Designing a minibinder against UBC9

The starting design is a 63-residue minibinder with three helices. Its first two lie against the SUMO-conjugating enzyme UBC9, covering a surface of loops, a strand and part of a helix.

Target sequence: MSEDSIAVQRLRQERKNWRRDHPAGFWARPIPSDDGSMNLMMWNAGIPGKTGTDWEGGVYKMSLSFSDDYPSKPPLVKFTPPLYHPNVYPSGTVCLSILNEDKDWKPSVTIKQILKGVQDLLDAPNMADPAQREPYMDLKNDPELKEVGGELE

Starting binder: MTHLEFYRMVQRMHAAYERAAEAIKAVLYEYRQEAIRAFYSGASSEAVLRIRQKFLEFIEENR

In silico complex, binder last:
Amino acid sequence: MSEDSIAVQRLRQERKNWRRDHPAGFWARPIPSDDGSMNLMMWNAGIPGKTGTDWEGGVYKMSLSFSDDYPSKPPLVKFTPPLYHPNVYPSGTVCLSILNEDKDWKPSVTIKQILKGVQDLLDAPNMADPAQREPYMDLKNDPELKEVGGELE
Amino acid sequence: MTHLEFYRMVQRMHAAYERAAEAIKAVLYEYRQEAIRAFYSGASSEAVLRIRQKFLEFIEENR
């Protein structure tokens, strides 16, 4: 207990903050370990699709896997099952700049910010960084999307 | 059926999948994957829409 790692200490604070205040329709919680204790290093989460988008009506489930280097390194975020989306790998792994140590990840990024960022990605795909071929091809040459501004972010 | 119409169809199928009972999710997921394979193998719009219809019928029959 008193020898908790930096990652565990941060994740205890993230859980406290989440339980106190989180966006309506979002959920996130650590999963139990094999011994029944709470595993703060692995979370399940769900995000709602935004009203007025093609994602409306769904709650999209994902896992967040934290390493011992958290918060210096971002968690691995995976949709379960994999989502049909240009910025989601076939494995389900989410490709997003705030989840990339080499791009916009900062230790101050919270789980709430991660989940909101993933929600925003659903209807604003980044066509400059495709991770899945078929949905990328569906959107790449759509005249309607090019007419609206040419970028999907 | 355009690529955008297909993309939107798949997203609505996935949303319905998420709302369905756990016991049937594996079958619903396979219908979704079947639709993707059919569209990208050059199947007709009617063939793709028939797969979606099977998906919807399975949900209704297994509420």

All the structures and binding effects described here are predicted by computation, and none has been measured.

On binder helix 1, Tyr7 nestles among the target's Tyr84, Pro86, Pro135, Asp138 and Leu139, while Arg8 and Arg12 form salt bridges with target Asp54. Binder helix 2 sets Tyr29 against target Pro81, Ile36 against target Tyr84, and Tyr40 against target Glu134 and Asp138. Each mutant is made from, and compared with, the baseline, meaning the best design so far.

What do F6H and Q11L do together in helix 1? They are predicted to boost binding, and both enter the baseline. Phe6 only grazes target Tyr84 and Asp138, whereas the polar His6 hydrogen-bonds to that aspartate. Leu11 gives up the glutamine's hydrogen bond to the target Tyr84 backbone, but rests on Asp54 as well as Trp55 of the target. This mutant alone cannot divide the credit.

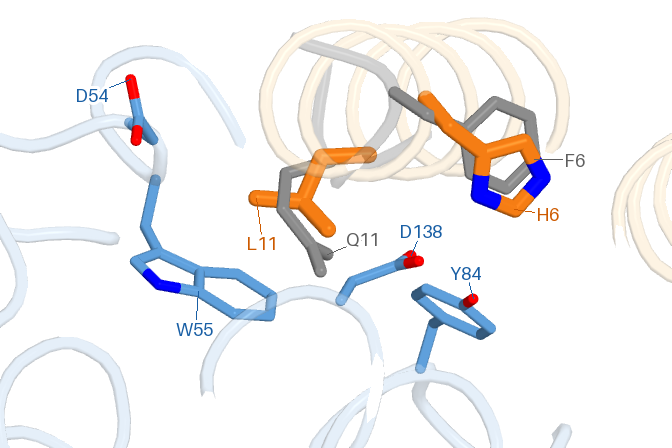
F6H and Q11L are shown with old side chains in gray, new ones in orange, and target Asp54, Trp55, Tyr84 and Asp138 in blue. Here and below, any dashes link polar atoms that lie close in one sampled model; the text follows the consensus of the predictions, so the two can differ.

How does Y40R fare in helix 2? Predicted binding diminishes sharply, so Tyr40 stays. The tyrosine lies against target Glu134, Met137 and Asp138 and hydrogen-bonds to both acidic residues. Arginine forms a salt bridge with Glu134 but loses the other two partners, a trade that appears unfavorable in this design.

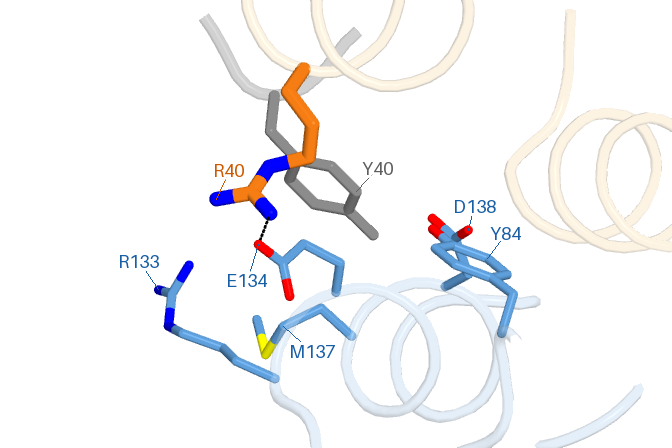
Y40R is shown beside target Glu134, Met137 and Asp138.

What follows from R32I, also in helix 2? It is predicted to boost binding and is carried forward. Arg32 hydrogen-bonds to the backbone of target Pro82, while Ile32 makes no lasting contact. Binder Tyr29 takes over that bond, and binder Arg19 gains one to the target Gly57 backbone, so the benefit may be indirect.

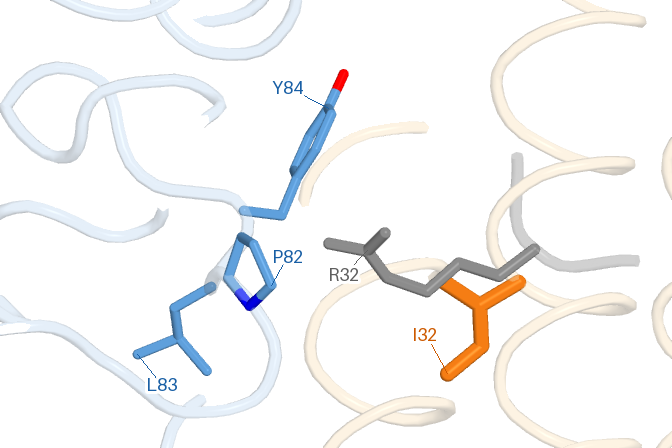
R32I is shown near target Pro82, Leu83 and Tyr84.

What if Y7H in helix 1 is paired with Y29M in helix 2? The pair is predicted to diminish binding greatly and is dropped. In the baseline, Tyr7 sits among target Tyr84, Pro135, Asp138 and Leu139, and Tyr29 engages target Pro81 and Pro82. The mutant cannot be placed reliably on UBC9, so its contacts are unknown and neither mutation can be singled out.

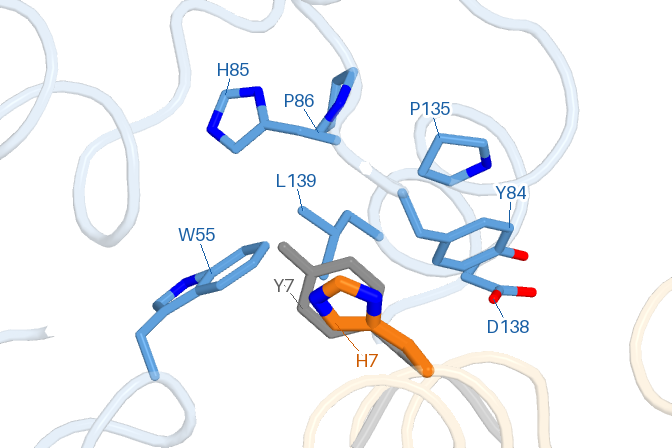
Y7H is overlaid on the baseline's pose, among target Tyr84, Pro135, Asp138 and Leu139.

What is the effect of I36M in helix 2? It strongly diminishes computed binding, and Ile36 remains. Isoleucine touches both Tyr84 and Glu134 of the target. Methionine keeps only Tyr84, and binder Tyr29 loses its hydrogen bond. A compact, branched side chain probably fits here better than a long, flexible one.

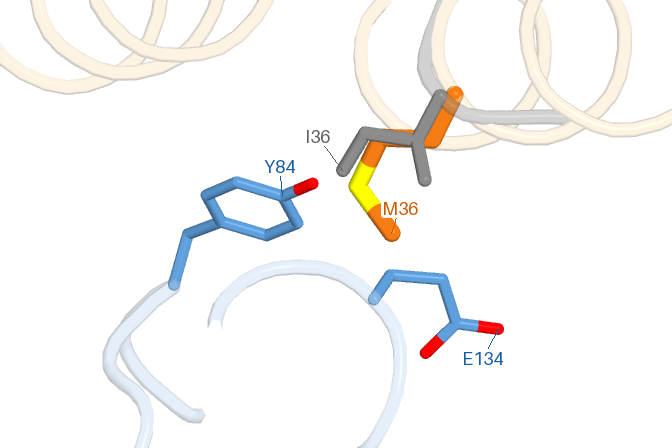
I36M is shown with target Tyr84 and Glu134.

How does the design respond to F58L in helix 3? A boost in binding is predicted, and Leu58 joins the baseline. Neither side chain has a persistent contact with UBC9. Elsewhere, binder His14 gains a hydrogen bond to the target Tyr84 backbone, and binder Lys25 no longer sits near the like charge of target Lys61. Altered packing within the binder may adjust how it sits.

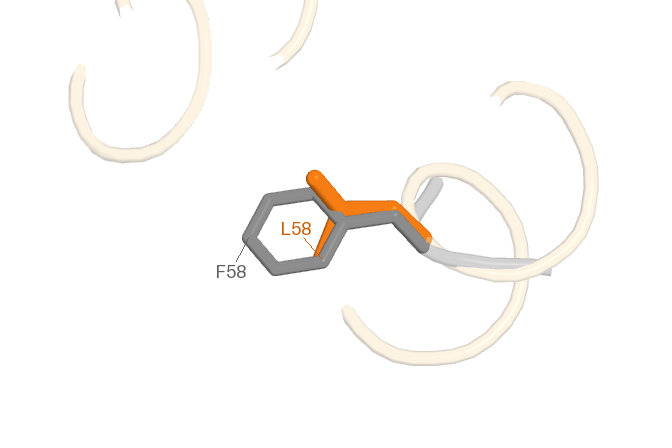
F58L is shown with no target residue close enough to draw.

What happens when I36M and Y40N come together in helix 2? Binding is predicted to diminish steeply, and neither is kept. Met36 again misses target Glu134. The short Asn40 touches that glutamate but loses the tyrosine's hydrogen bonds and its reach to target Met137 and Asp138. Because I36M is costly alone, the share due to Y40N is unclear.

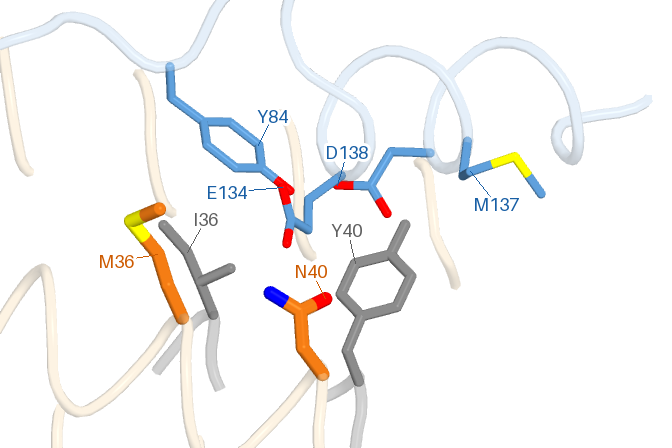
I36M and Y40N are shown with target Tyr84, Glu134, Met137 and Asp138.

What does Y29Q do in helix 2? This mutation is predicted to diminish binding greatly, so Tyr29 stays. Tyrosine lies against target Pro81 and hydrogen-bonds to the target Pro82 backbone, while glutamine holds neither. Binder Arg12 and His14 lose contacts too. Aromatic rings pack well against proline, and this pairing may steady the wider interface.

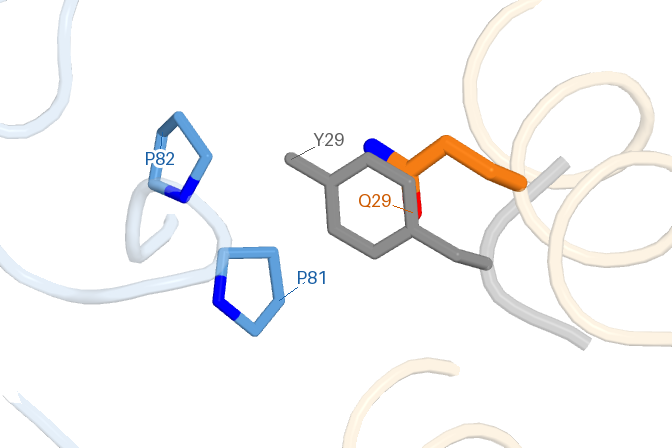
Y29Q is shown beside target Pro81 and Pro82.

How do R8Y and E18F fare in helix 1? Together they diminish predicted binding and are set aside. Tyr8 still touches target Asp54 but cannot form the arginine's salt bridge. Phe18 lies against target Val59 and Tyr60, as the glutamate does. The lost charge pair is a plausible cause, though the two mutations are not separated.

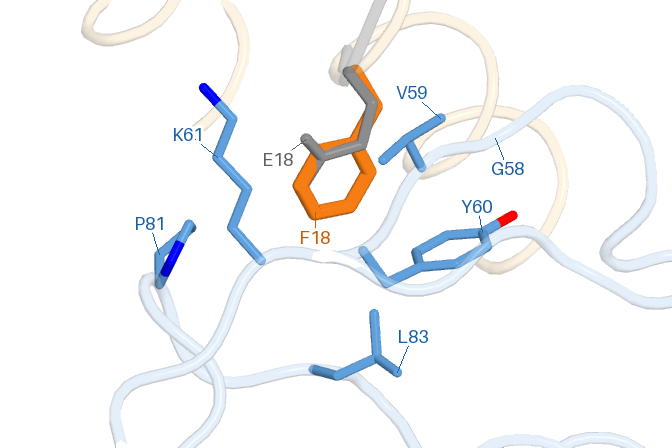
E18F is shown near target Val59, Tyr60 and Lys61.

What about R63Q, at the binder's C-terminus? Predicted binding is essentially unchanged, and the baseline keeps Arg63. Neither residue engages the target consistently from this loop position.

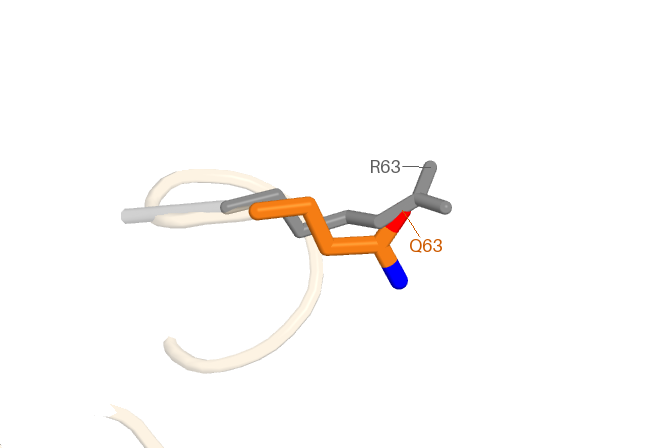
R63Q is shown without any nearby target residue.

What comes of A26P in helix 2 with F55M in helix 3? The combination is predicted to boost binding, and both mutations are adopted. Neither position holds a contact with UBC9 before or after, so the contacts do not explain the gain.

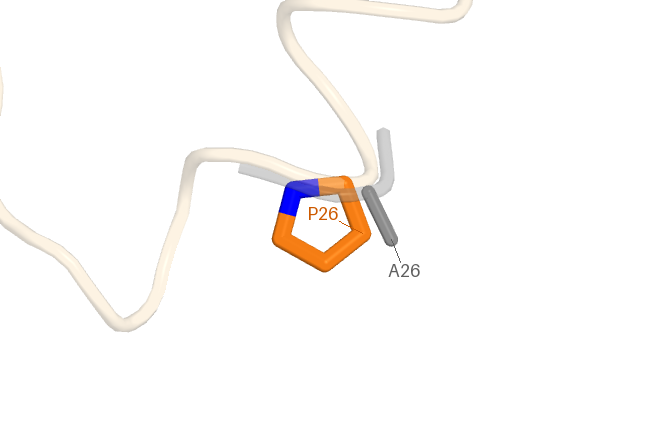
A26P is shown with no target residue in drawing range.

How does E18H affect the design? It is expected to diminish binding, and Glu18 stays in helix 1. The glutamate now stretches along target Gly58, Val59 and Tyr60. Histidine hydrogen-bonds to the Val59 backbone but packs only against Tyr60, and binder Leu4 parts from target Asp142. The new bond apparently does not repay the lost packing.

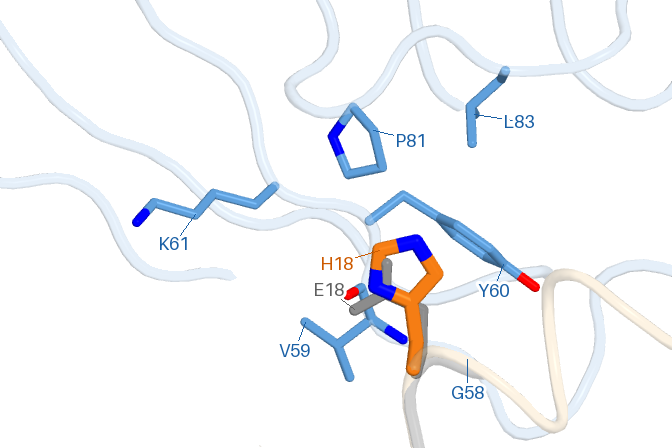
E18H is shown with target Gly58, Val59 and Tyr60.

What do V27E and Y40K do in helix 2? They leave predicted binding about level and are not adopted. Position 27 makes no lasting target contact either way. Lys40 exchanges the tyrosine's broader contacts for a salt bridge with target Glu134, much as Arg40 does. The contacts do not explain why the outcomes differ; lysine itself, Glu27 or the changed baseline could each matter.

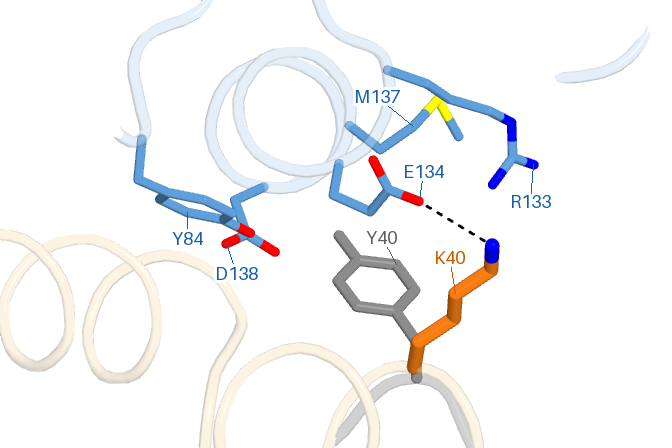
Y40K is shown beside target Glu134, Met137 and Asp138.

What if L11Q restores the starting residue in helix 1? Computed binding hardly moves, and Leu11 remains. Both side chains rest on target Asp54 and Trp55, and glutamine adds a hydrogen bond to the tryptophan. This tolerance suggests that F6H supplies the earlier gain, although the baseline has since changed.

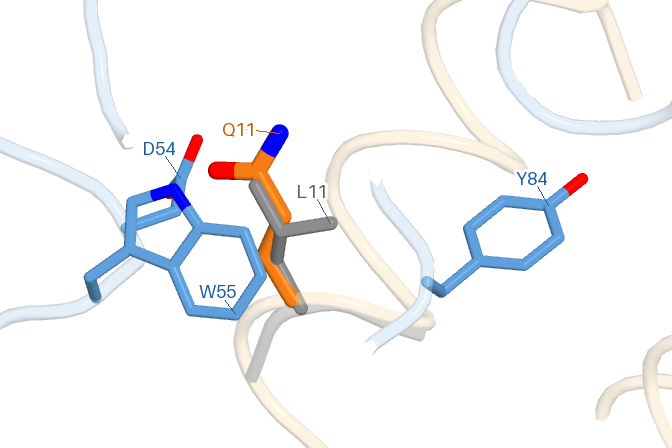
L11Q is shown with target Asp54, Trp55 and Tyr84.

How does I36V compare in helix 2? Little change in binding is predicted, so Ile36 is retained. Valine preserves the contacts with target Tyr84 and Glu134. Like isoleucine, and unlike methionine, it branches next to the backbone, supporting the idea that shape matters here.

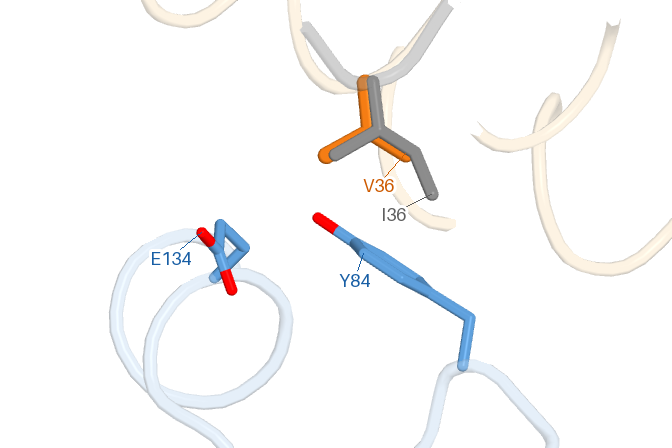
I36V is shown beside target Tyr84 and Glu134.

What results from E18I in helix 1? Modelled binding diminishes sharply, and the mutation is discarded. Isoleucine keeps target Tyr60 but loses Gly58 and Val59, while binder Arg12 loses its salt bridge with target Asp54. A branched, nonpolar side chain seems less able than glutamate to follow this strand.

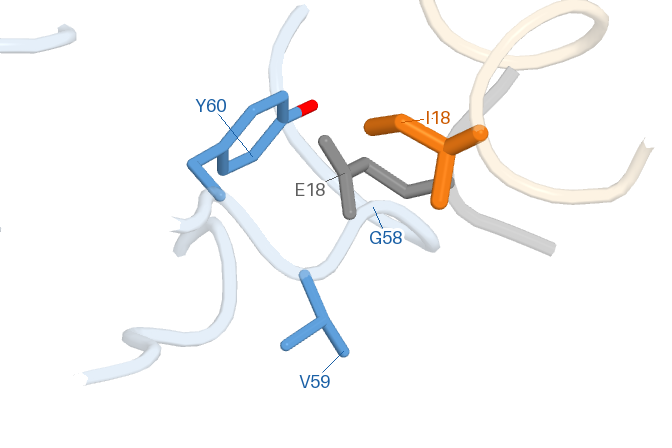
E18I is shown near target Gly58, Val59 and Tyr60.

What does Y17F change in helix 1? Predicted binding stays about the same, and Tyr17 is kept. Either ring lies against target Pro81, so the hydroxyl appears to add little.

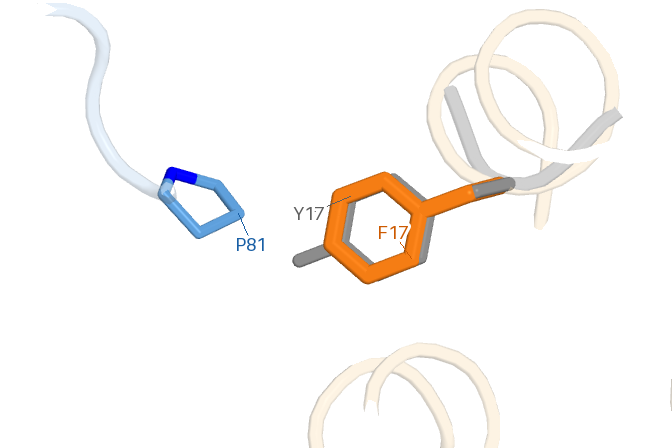
Y17F is shown beside target Pro81.

How does Y7H in helix 1 fare with Y40L in helix 2? The pair is predicted to diminish binding severely, leaving the baseline as it is. His7 keeps the tyrosine's neighbors and adds a hydrogen bond to target Asp138. Leu40 touches only target Glu134 and makes no hydrogen bonds to UBC9, and binder Ile36 loses that glutamate. Either these losses or the smaller, more polar ring at position 7 could be responsible.

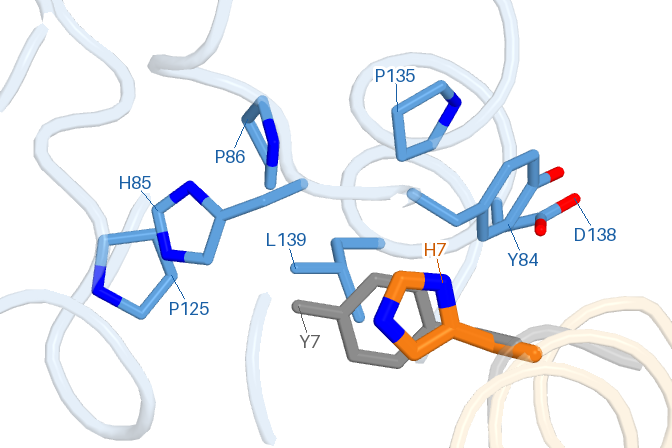
Y7H is shown among target Tyr84, Pro135, Asp138 and Leu139.

The best design overall carries F6H, Q11L, A26P, R32I, F55M and F58L. It is predicted to bind far better than the start, with a confidently modelled interface.

Final binder: MTHLEHYRMVLRMHAAYERAAEAIKPVLYEYIQEAIRAFYSGASSEAVLRIRQKMLELIEENR

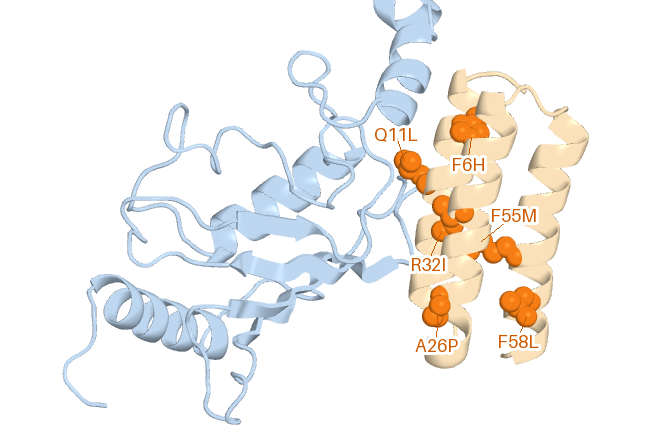
The final complex is shown with UBC9 in pale blue, the binder in pale orange, and side chains that differ from the start as orange spheres.

The predictions favor a binder that surrounds target Tyr84 with His6, Tyr7, Val10 and a branched isoleucine or valine at 36, while His14 bonds to its backbone. Target Pro81 is best served by aromatic rings: tyrosine at binder position 29, and tyrosine or phenylalanine at 17. The target's acidic residues suit polar partners, with binder Arg8 and Arg12 at Asp54, and binder His3, His6 and Tyr40 at Asp138. Glutamate is the preferred residue tried at binder position 18, whereas 11 accepts leucine or glutamine. Positions outside the interface can also boost predicted binding.

In the binder, the predictions disfavor methionine at 36, glutamine at 29, histidine or isoleucine at 18, and arginine at 40, although lysine at 40 is tolerated alongside V27E. They also favor keeping Tyr7 and Arg8, with less certainty, because those residues change only in paired mutations.